Engineer: A tryptophan sits among phenylalanines and charged residues on the helical face of our target, a bacterial dinitrogenase iron-molybdenum cofactor biosynthesis domain-containing protein.

The target is: MKILITVQDNNVAPRFDQATEVIIAEHDGQKLMAEPRTIILPHKSADELSDLIIKEGVQCVICGGIEETFYRFFNWKKITVIDGVIGSHGEAMQMAFVGSLRPGQILPSAKKST

The starting nanobody is: EVQLVESGGGLVQPGGSLRLSCAASGFTFSSYTMGWFRQAPGQEREFVALIWRVDGFTDYSDSARGRFTISRDNAKNTVYLQMNSLKPEDTGVYFCAARGRRGSRRVSAYSYWGQGTQVTVSS

The predicted pose of the binder on its target:
């Protein structure tokens, strides 16, 4: 399964359309198949990010907030969207590998932030 | 210059149908998201339907889903809204809108707007 996580610093990016950095990883449900790739986008664009997701053959998108139109579009393309995730992107990636990540989840890393 | 011209509005009885058209000029139509919005008296302009350029992806408001169909004819630079099973609450001015690349349901996402065509659903 190929997943994409929108990131900002160490966290899942708060908004899909504002993300300029993504990590793409491929896993077999237990482990990575290859080293994750980081891609830097030249500017904030839901359009360009969507083009990248399609071009890369991403099957699951992990993000923060996302506009309903883009959410529906990815589902229409049979791309799973796990949205509303708050916390570190590393933690989100691990939970996605084992199938435990849920939409709207506030991760332990976010609960320690004060 | 960019122009969007709506037509096809009118008076119709509840349960009836109308087909709206929006003729576009002044931009590369096949590269644009087209949308329909409506505004009832005393209300904010609200999203009805959109159709993306290449993907053919369509999205609808909850009130339009299942009753309205958006389509486009890139050869004629025209977007359509087929409205079936019309209700009095569908009454309002219907606006065509355009945005480059992928658009959303938000009014602020659209760069170009038509003048609107009146739809009145009344017995």
């Amino acid at each position: 399964m190929k997943i994409l996580i929108t990131v900002q610093d160490n966290n899942v990016a708060p908004r899909f359309d504002q993300a300029t950095e993504v990590i793409i990883a491929e896993h077999d449900g237990q482990k990575l198949m290859a080293e994750p790739r980081t891609i830097i986008l030249p500017h904030k664009s839901a359009d360009e990010l969507s083009d990248l997701i399609i071009k890369e053959g991403v099957q699951c998108v992990i993000c923060g907030g996302i506009e309903e139109t883009f959410y529906r579009f990815f589902n229409w393309k049979k791309i799973t969207v796990i949205d509303g995730v708050i916390g570190s992107h590393g933690e989100a990636m691990q939970m996605a590998f084992v199938g435990s990540l849920r939409p709207g989840q506030i991760l332990p890393s976010a609960k320690k932030s004060t | 210059e960019v122009q969007l011209v709506e037509s096809g509005g009118g008076l119709v009885q509840p349960g009836g149908s109308l087909r709206l058209s929006c003729a576009a000029s002044g931009f590369t139509f096949s590269s644009y998201t087209m949308g329909w919005f409506r505004q009832a008296p005393g209300q904010e302009r609200e999203f009805v339907a959109l159709i993306w350029r290449v993907d053919g992806f369509t999205d609808y408001s909850d009130s339009a889903r299942g009753r309205f169909t958006i389509s486009r004819d890139n050869a004629k630079n025209t977007v359509y809204l087929q409205m079936n099973s019309l209700k009095p609450e569908d009454t309002g001015v219907y606006f065509c809108a355009a945005r480059g690349r992928r658009g959303s349901r938000r009014v602020s996402a659209y760069s170009y707007w038509g003048q609107g065509t009146q739809v009145t659903v009344s017995s």

Numbering runs sequentially along each chain, without an antibody scheme, and every change is in the binder.

Analyst: All the structures and binding outcomes we discuss are computed predictions, not measurements.

Engineer: In which direction does D55Q/F57W/D59L push binding?

Analyst: Sharply downward, in the prediction, with no reliable pose. In the starting CDR2, D55 and F57 lie against the target's F73, while D59 hydrogen-bonds to target T69 and pairs with target R72. Leucine can make neither polar contact, which may contribute.

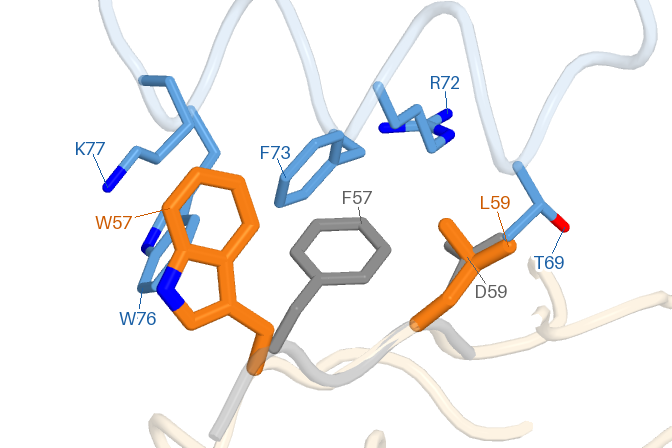
F57W/D59L overlaid on the earlier pose, with old side chains gray, new ones orange, and target residues including T69, R72 and W76 blue. These views use one predicted model apiece and draw its polar contacts as dashes; only those that persist from model to model count as bonds in the text.

Engineer: Up, down or flat after D59R/R101N/R105S?

Analyst: Predicted binding is far down. The original residues form salt bridges with target R72, D47 and E68, respectively. The mutant cannot be placed confidently, but arginine at 59 would face a like charge.

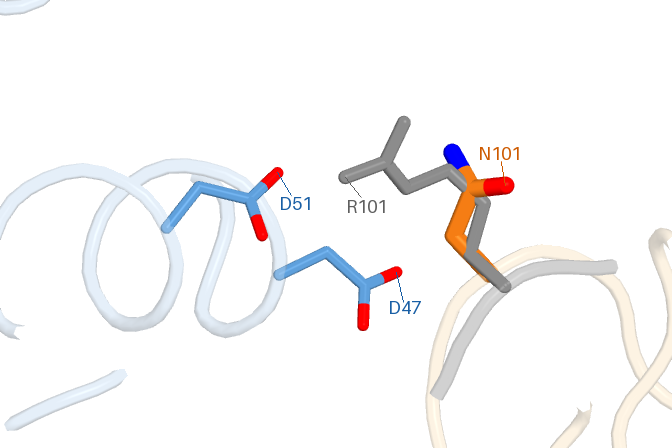
R101N overlaid on the earlier pose, beside target D47 and D51.

Engineer: How does W52R/D59R/R102L compare with the working design?

Analyst: It probably underperforms badly. Binder W52 covers target T69, F70 and F73, while R102 in CDR3 hydrogen-bonds to target D47 and pairs with D51. Putting charge against the rings and a hydrocarbon against the acids plausibly mismatches both patches.

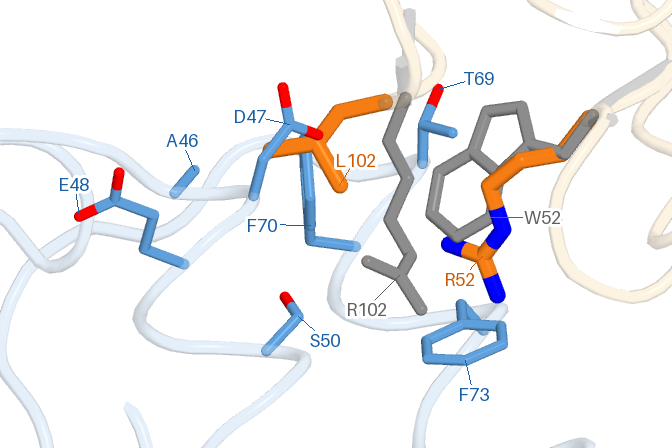
R102L/W52R overlaid on the earlier pose, near target D47, F70 and F73.

Engineer: What does D55Y/F57D/D59E/G103Y do to affinity?

Analyst: Predicted affinity decreases, and the pose is uncertain. Binder F57 rests on target R72, F73 and W76, a broad surface that aspartate would cover poorly. Tyrosine might also crowd the spot where binder G103 grazes target T69 and F70.

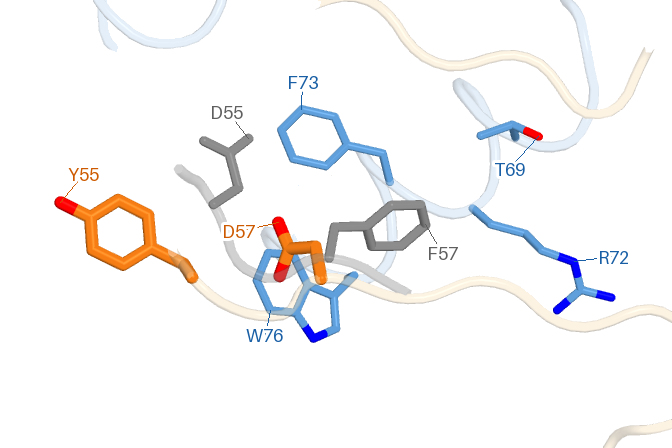
D55Y/F57D overlaid on the earlier pose, near target R72, F73 and W76.

Engineer: Could F57W/R105Y/R106Y weaken the interaction?

Analyst: Yes, it is predicted to weaken it greatly. In CDR3, R105 and R106 pair with the target's E68 and E67. Tyrosines cannot supply that charge, though the larger ring at 57 may share the blame.

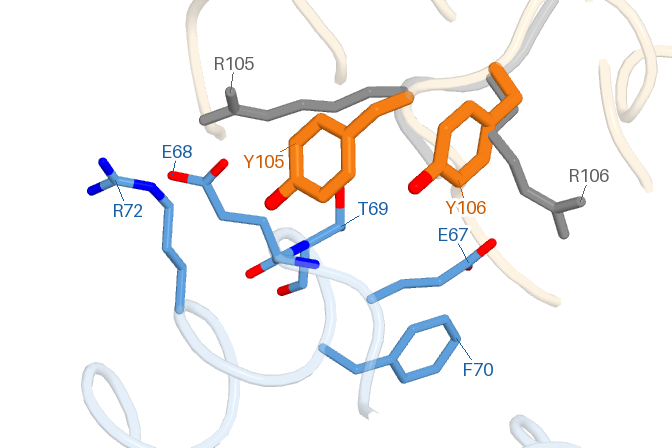
R105Y/R106Y overlaid on the earlier pose, beside target E67 and E68.

Engineer: Describe predicted affinity after R102Q/R105D/R106Y.

Analyst: It falls steeply, and no dependable pose emerges. These arginines form salt bridges with target D51, E68 and E67. Removing them and adding an aspartate probably leaves CDR3 poorly matched to that acidic surface.

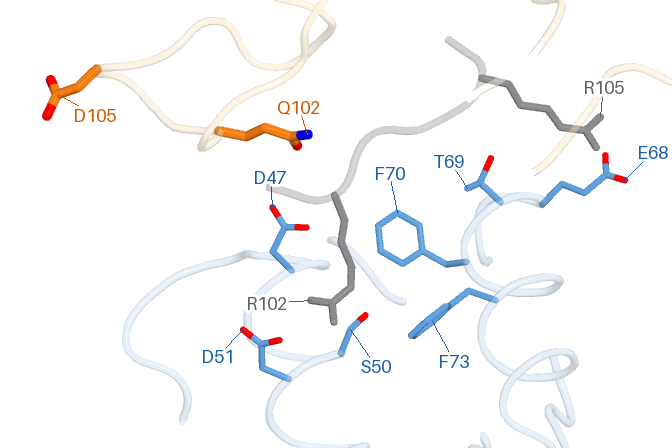
R102Q/R105D overlaid on the earlier pose, near target D47, D51 and E68.

Engineer: Which way does W52L/G100K/R102K/G103V push binding?

Analyst: Downward, as modelled. Lysine keeps the charge at 102 but lacks arginine's flat, hydrogen-bonding head, and leucine offers target F70 and F73 no ring. Replacing the glycines could also stiffen CDR3, though the new geometry is unresolved.

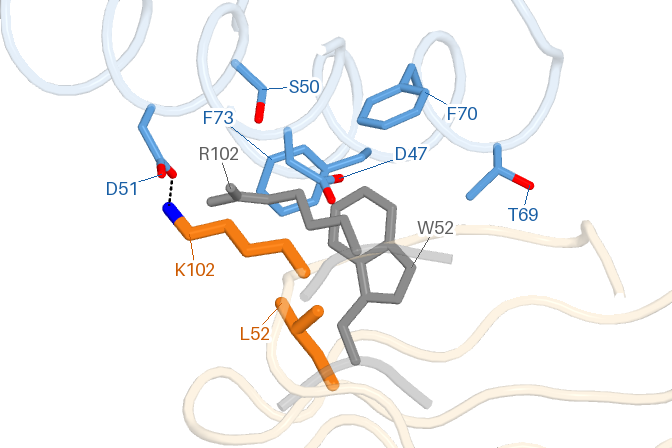
R102K/W52L with target D47, D51, F70 and F73.

Engineer: Is binding up, down or flat with W52F/R101S/R102L?

Analyst: Down, by prediction. Position 52 stays aromatic, but serine and leucine cannot reproduce the arginines' salt bridges to target D47 and D51. That is a plausible cause, without a firm pose to confirm it.

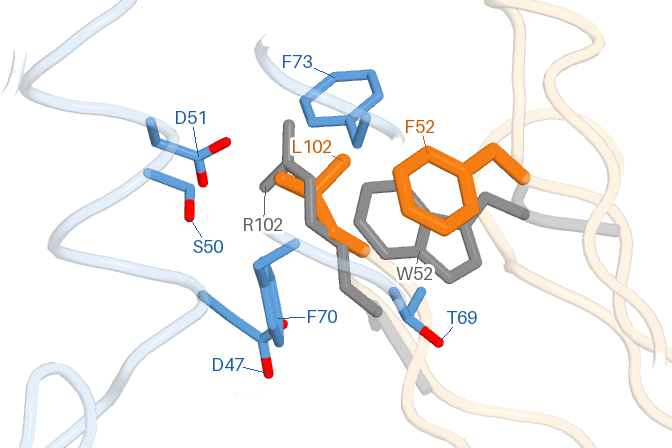
R102L/W52F with target D47, D51 and F73.

Engineer: Evaluate W52S/G103E/R105F against the working design.

Analyst: It is expected to underperform by a wide margin. Serine is probably too small to replace tryptophan against the target's phenylalanines. CDR3 also gains an acid while losing the charge that pairs with target E68.

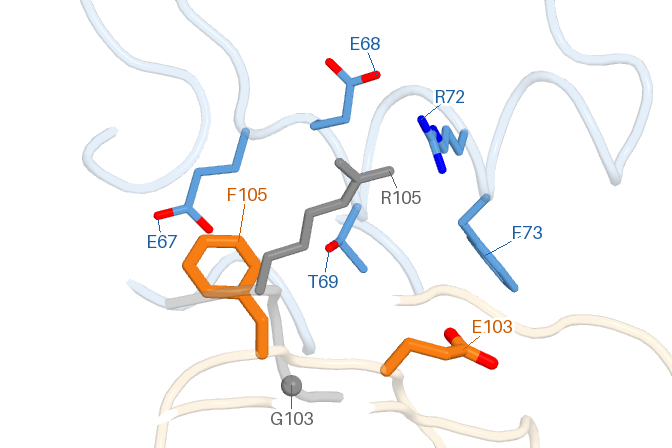
R105F/G103E with target E67, E68 and T69.

Engineer: What is the effect of W52F/D59E/R99T on affinity?

Analyst: Computed affinity increases, so this becomes the working design. F52 keeps target T69 and F73 but leaves F70. The longer E59 preserves the hydrogen bond and salt bridge and adds packing against target T69. Position 99 makes no lasting contact either way.

Elsewhere, binder R53 gains salt bridges to target D47 and D51, and binder R102 reaches target F73, while R105 releases target E68. The loops may settle more favorably, but no single change can take the credit.

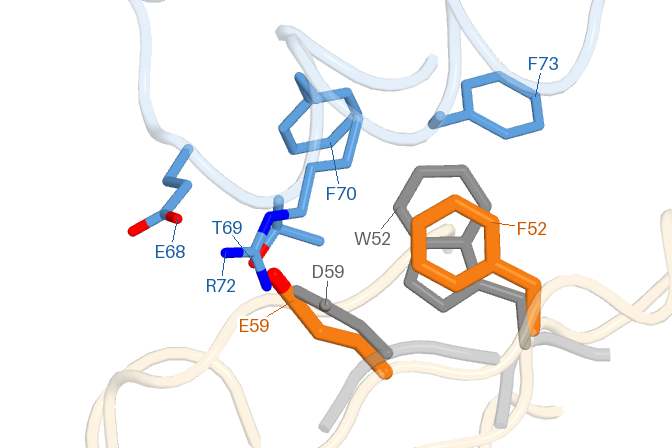
D59E/W52F with target T69, R72 and F73.

Engineer: Could E59D/R101T/R106K weaken the interaction?

Analyst: Unlikely; it is predicted to strengthen it, and all three changes carry forward. D59 still holds target T69 and R72, T101 touches target D47, and K106 keeps the bridge to target E67. The gain may lie elsewhere, since binder L50 now meets target T69 and R105 recovers target E68.

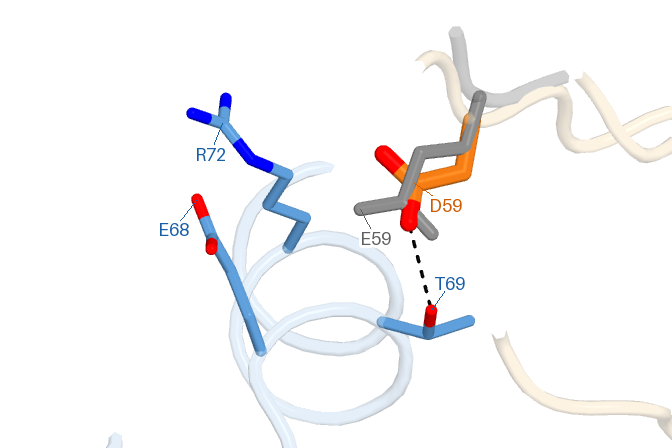
E59D with target E68, T69 and R72.

Engineer: What happens to predicted affinity with G56D/D59E/K106R?

Analyst: It falls sharply, leaving no trustworthy pose. Binder G56 only brushes target W76, and the other changes preserve the charges facing target R72 and E67. The contacts do not explain this loss.

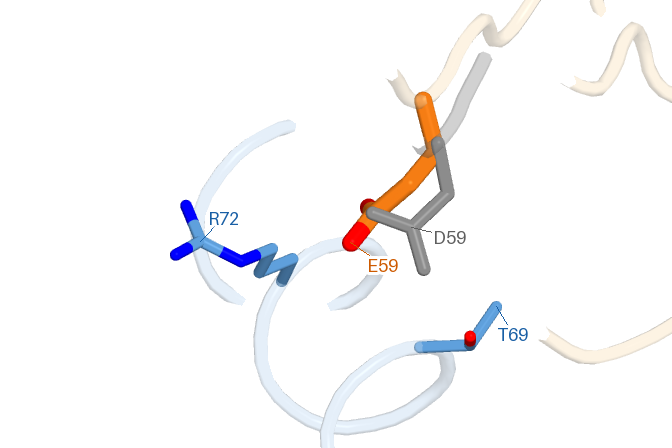
D59E with target T69 and R72.

Engineer: Where does L50N/F52Y/R102Y push binding?

Analyst: Far downward, in the model. In the working design, R102 pairs with target D47 and D51 and lies along S50, F70 and F73. Tyrosine cannot replace its charge, and added polarity at binder positions 50 and 52 may disturb packing around target T69.

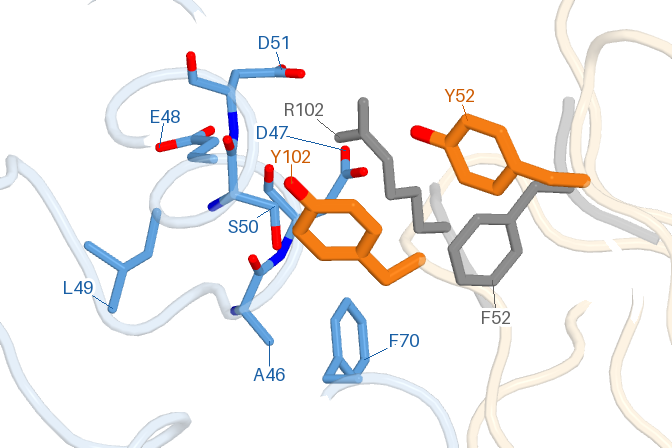
R102Y/F52Y overlaid on the earlier pose, near target D47, D51 and F70.

Engineer: Up, down or flat for F52L/D55G/T101S?

Analyst: Predicted binding is down heavily. Binder F52 and D55 together cover target T69, F73 and W76, and T101 touches target D47. Each replacement is smaller, so lost packing is a reasonable guess, although the mutant's placement is unclear.

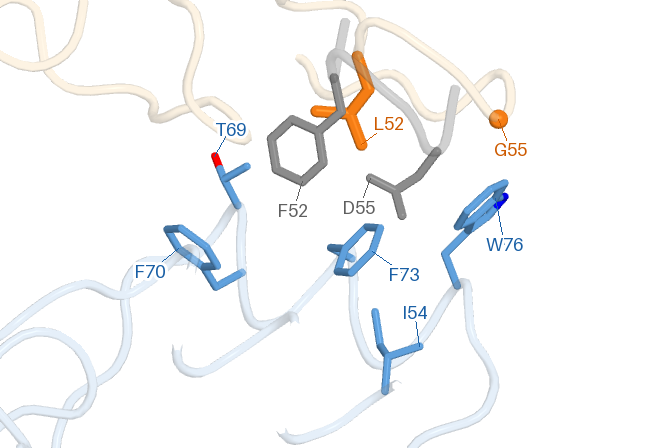
F52L/D55G with target T69, F73 and W76.

Engineer: How does L50T/D59K/R102Y/S104D fare against the working design?

Analyst: It probably does much worse. Lysine replaces the acid paired with target R72, tyrosine removes a charge serving target D47 and D51, and D104 would sit near target E67. Lost attraction and new repulsion could both matter.

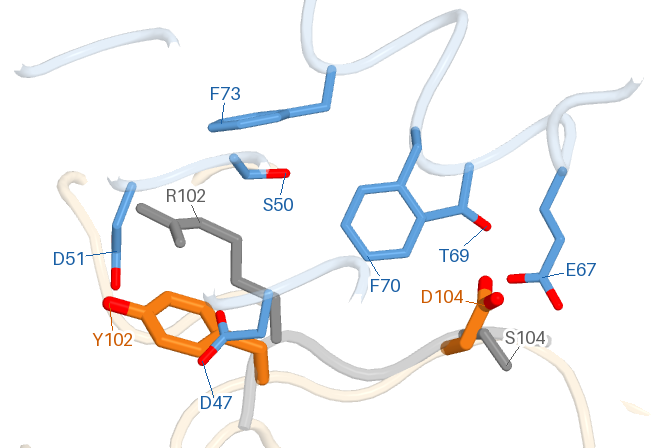
R102Y/S104D overlaid on the earlier pose, near target D47, D51 and E67.

Engineer: Evaluate the effect of V54T/G56D/D59E/T101R on affinity.

Analyst: Modelled affinity increases, making this the working design. T54 has no stable contact, D56 only grazes target W76, E59 keeps target T69 and R72, and R101 touches target D47, all like their predecessors. Binder L50 and R105 even lose their hold on target T69 and E68, so the contacts leave the gain unexplained. G56D/D59E also appears in the much poorer mutant with K106R, which suggests that the accompanying residues matter.

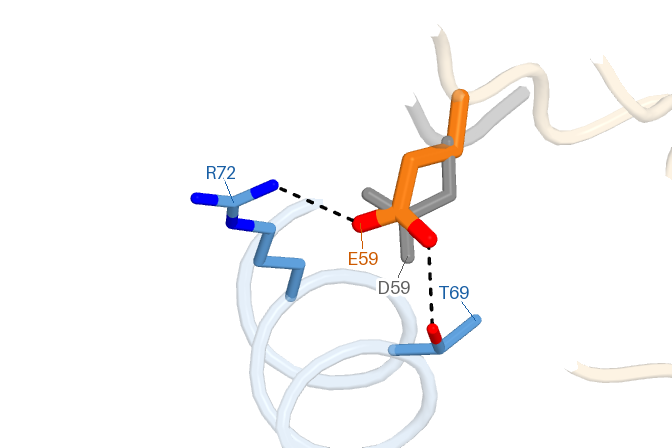
D59E beside target T69 and R72.

Engineer: Might F52W/D55E/E59D/A109E weaken the interaction?

Analyst: Yes, greatly, according to the prediction. W52 regains target F70 and D59 keeps its partners, but E55 loses the salt bridge that D55 makes with target K77. E109 brings a negative charge near target E67, where alanine has no steady contact.

Binder L50 and R105 recover their contacts, yet R53 loses its bridge to target D51, R102 its bridge to target D47, and R101 its packing there. Poorer charge pairing may outweigh the added packing.

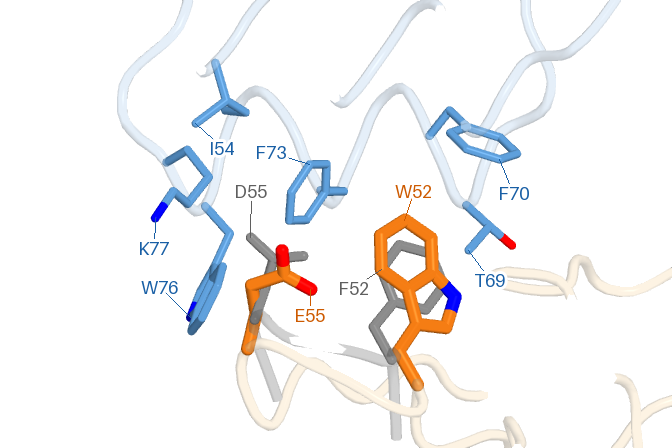
D55E/F52W with target F70, F73, W76 and K77.

Engineer: Which design is best overall?

Analyst: The one carrying W52F/V54T/G56D/D59E/R99T/R106K relative to the start. It is predicted to bind far better than the starting nanobody, with moderate confidence in its interface.

Its sequence is: EVQLVESGGGLVQPGGSLRLSCAASGFTFSSYTMGWFRQAPGQEREFVALIFRTDDFTEYSDSARGRFTISRDNAKNTVYLQMNSLKPEDTGVYFCAATGRRGSRKVSAYSYWGQGTQVTVSS

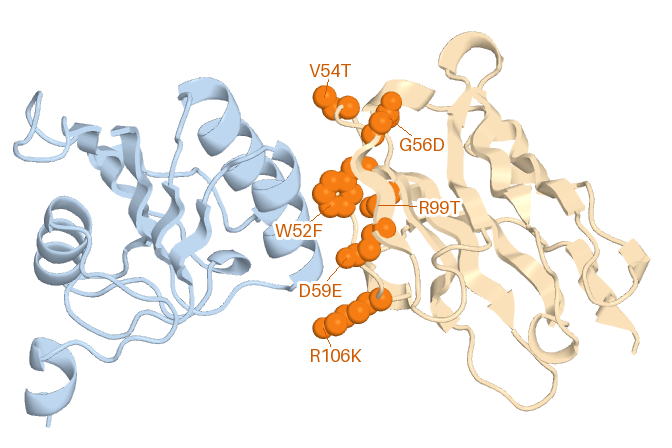
The whole final complex, with the target pale blue, the binder pale orange and side chains that differ from the start as orange spheres.

Engineer: What does this target want from a binder?

Analyst: The predictions favor aromatic packing bordered by matched charges. In CDR2, phenylalanines at 52 and 57 cover the target helix bearing T69, F73 and W76. Aspartate at 55 pairs with target K77, and either acid at 59 can serve target T69 and R72. Arginines at 53 and 102 engage target D47 and D51, with R102 also lying against the target's phenylalanines. Binder position 101 accommodates threonine or arginine.

Because changes always come in groups, these preferences are inferences. Still, the predictions argue against replacing R102, even with lysine, losing the ring at 52 or 57, putting a hydrophobic or positive residue at 59, or adding CDR3 acids near the target's E67 and E68.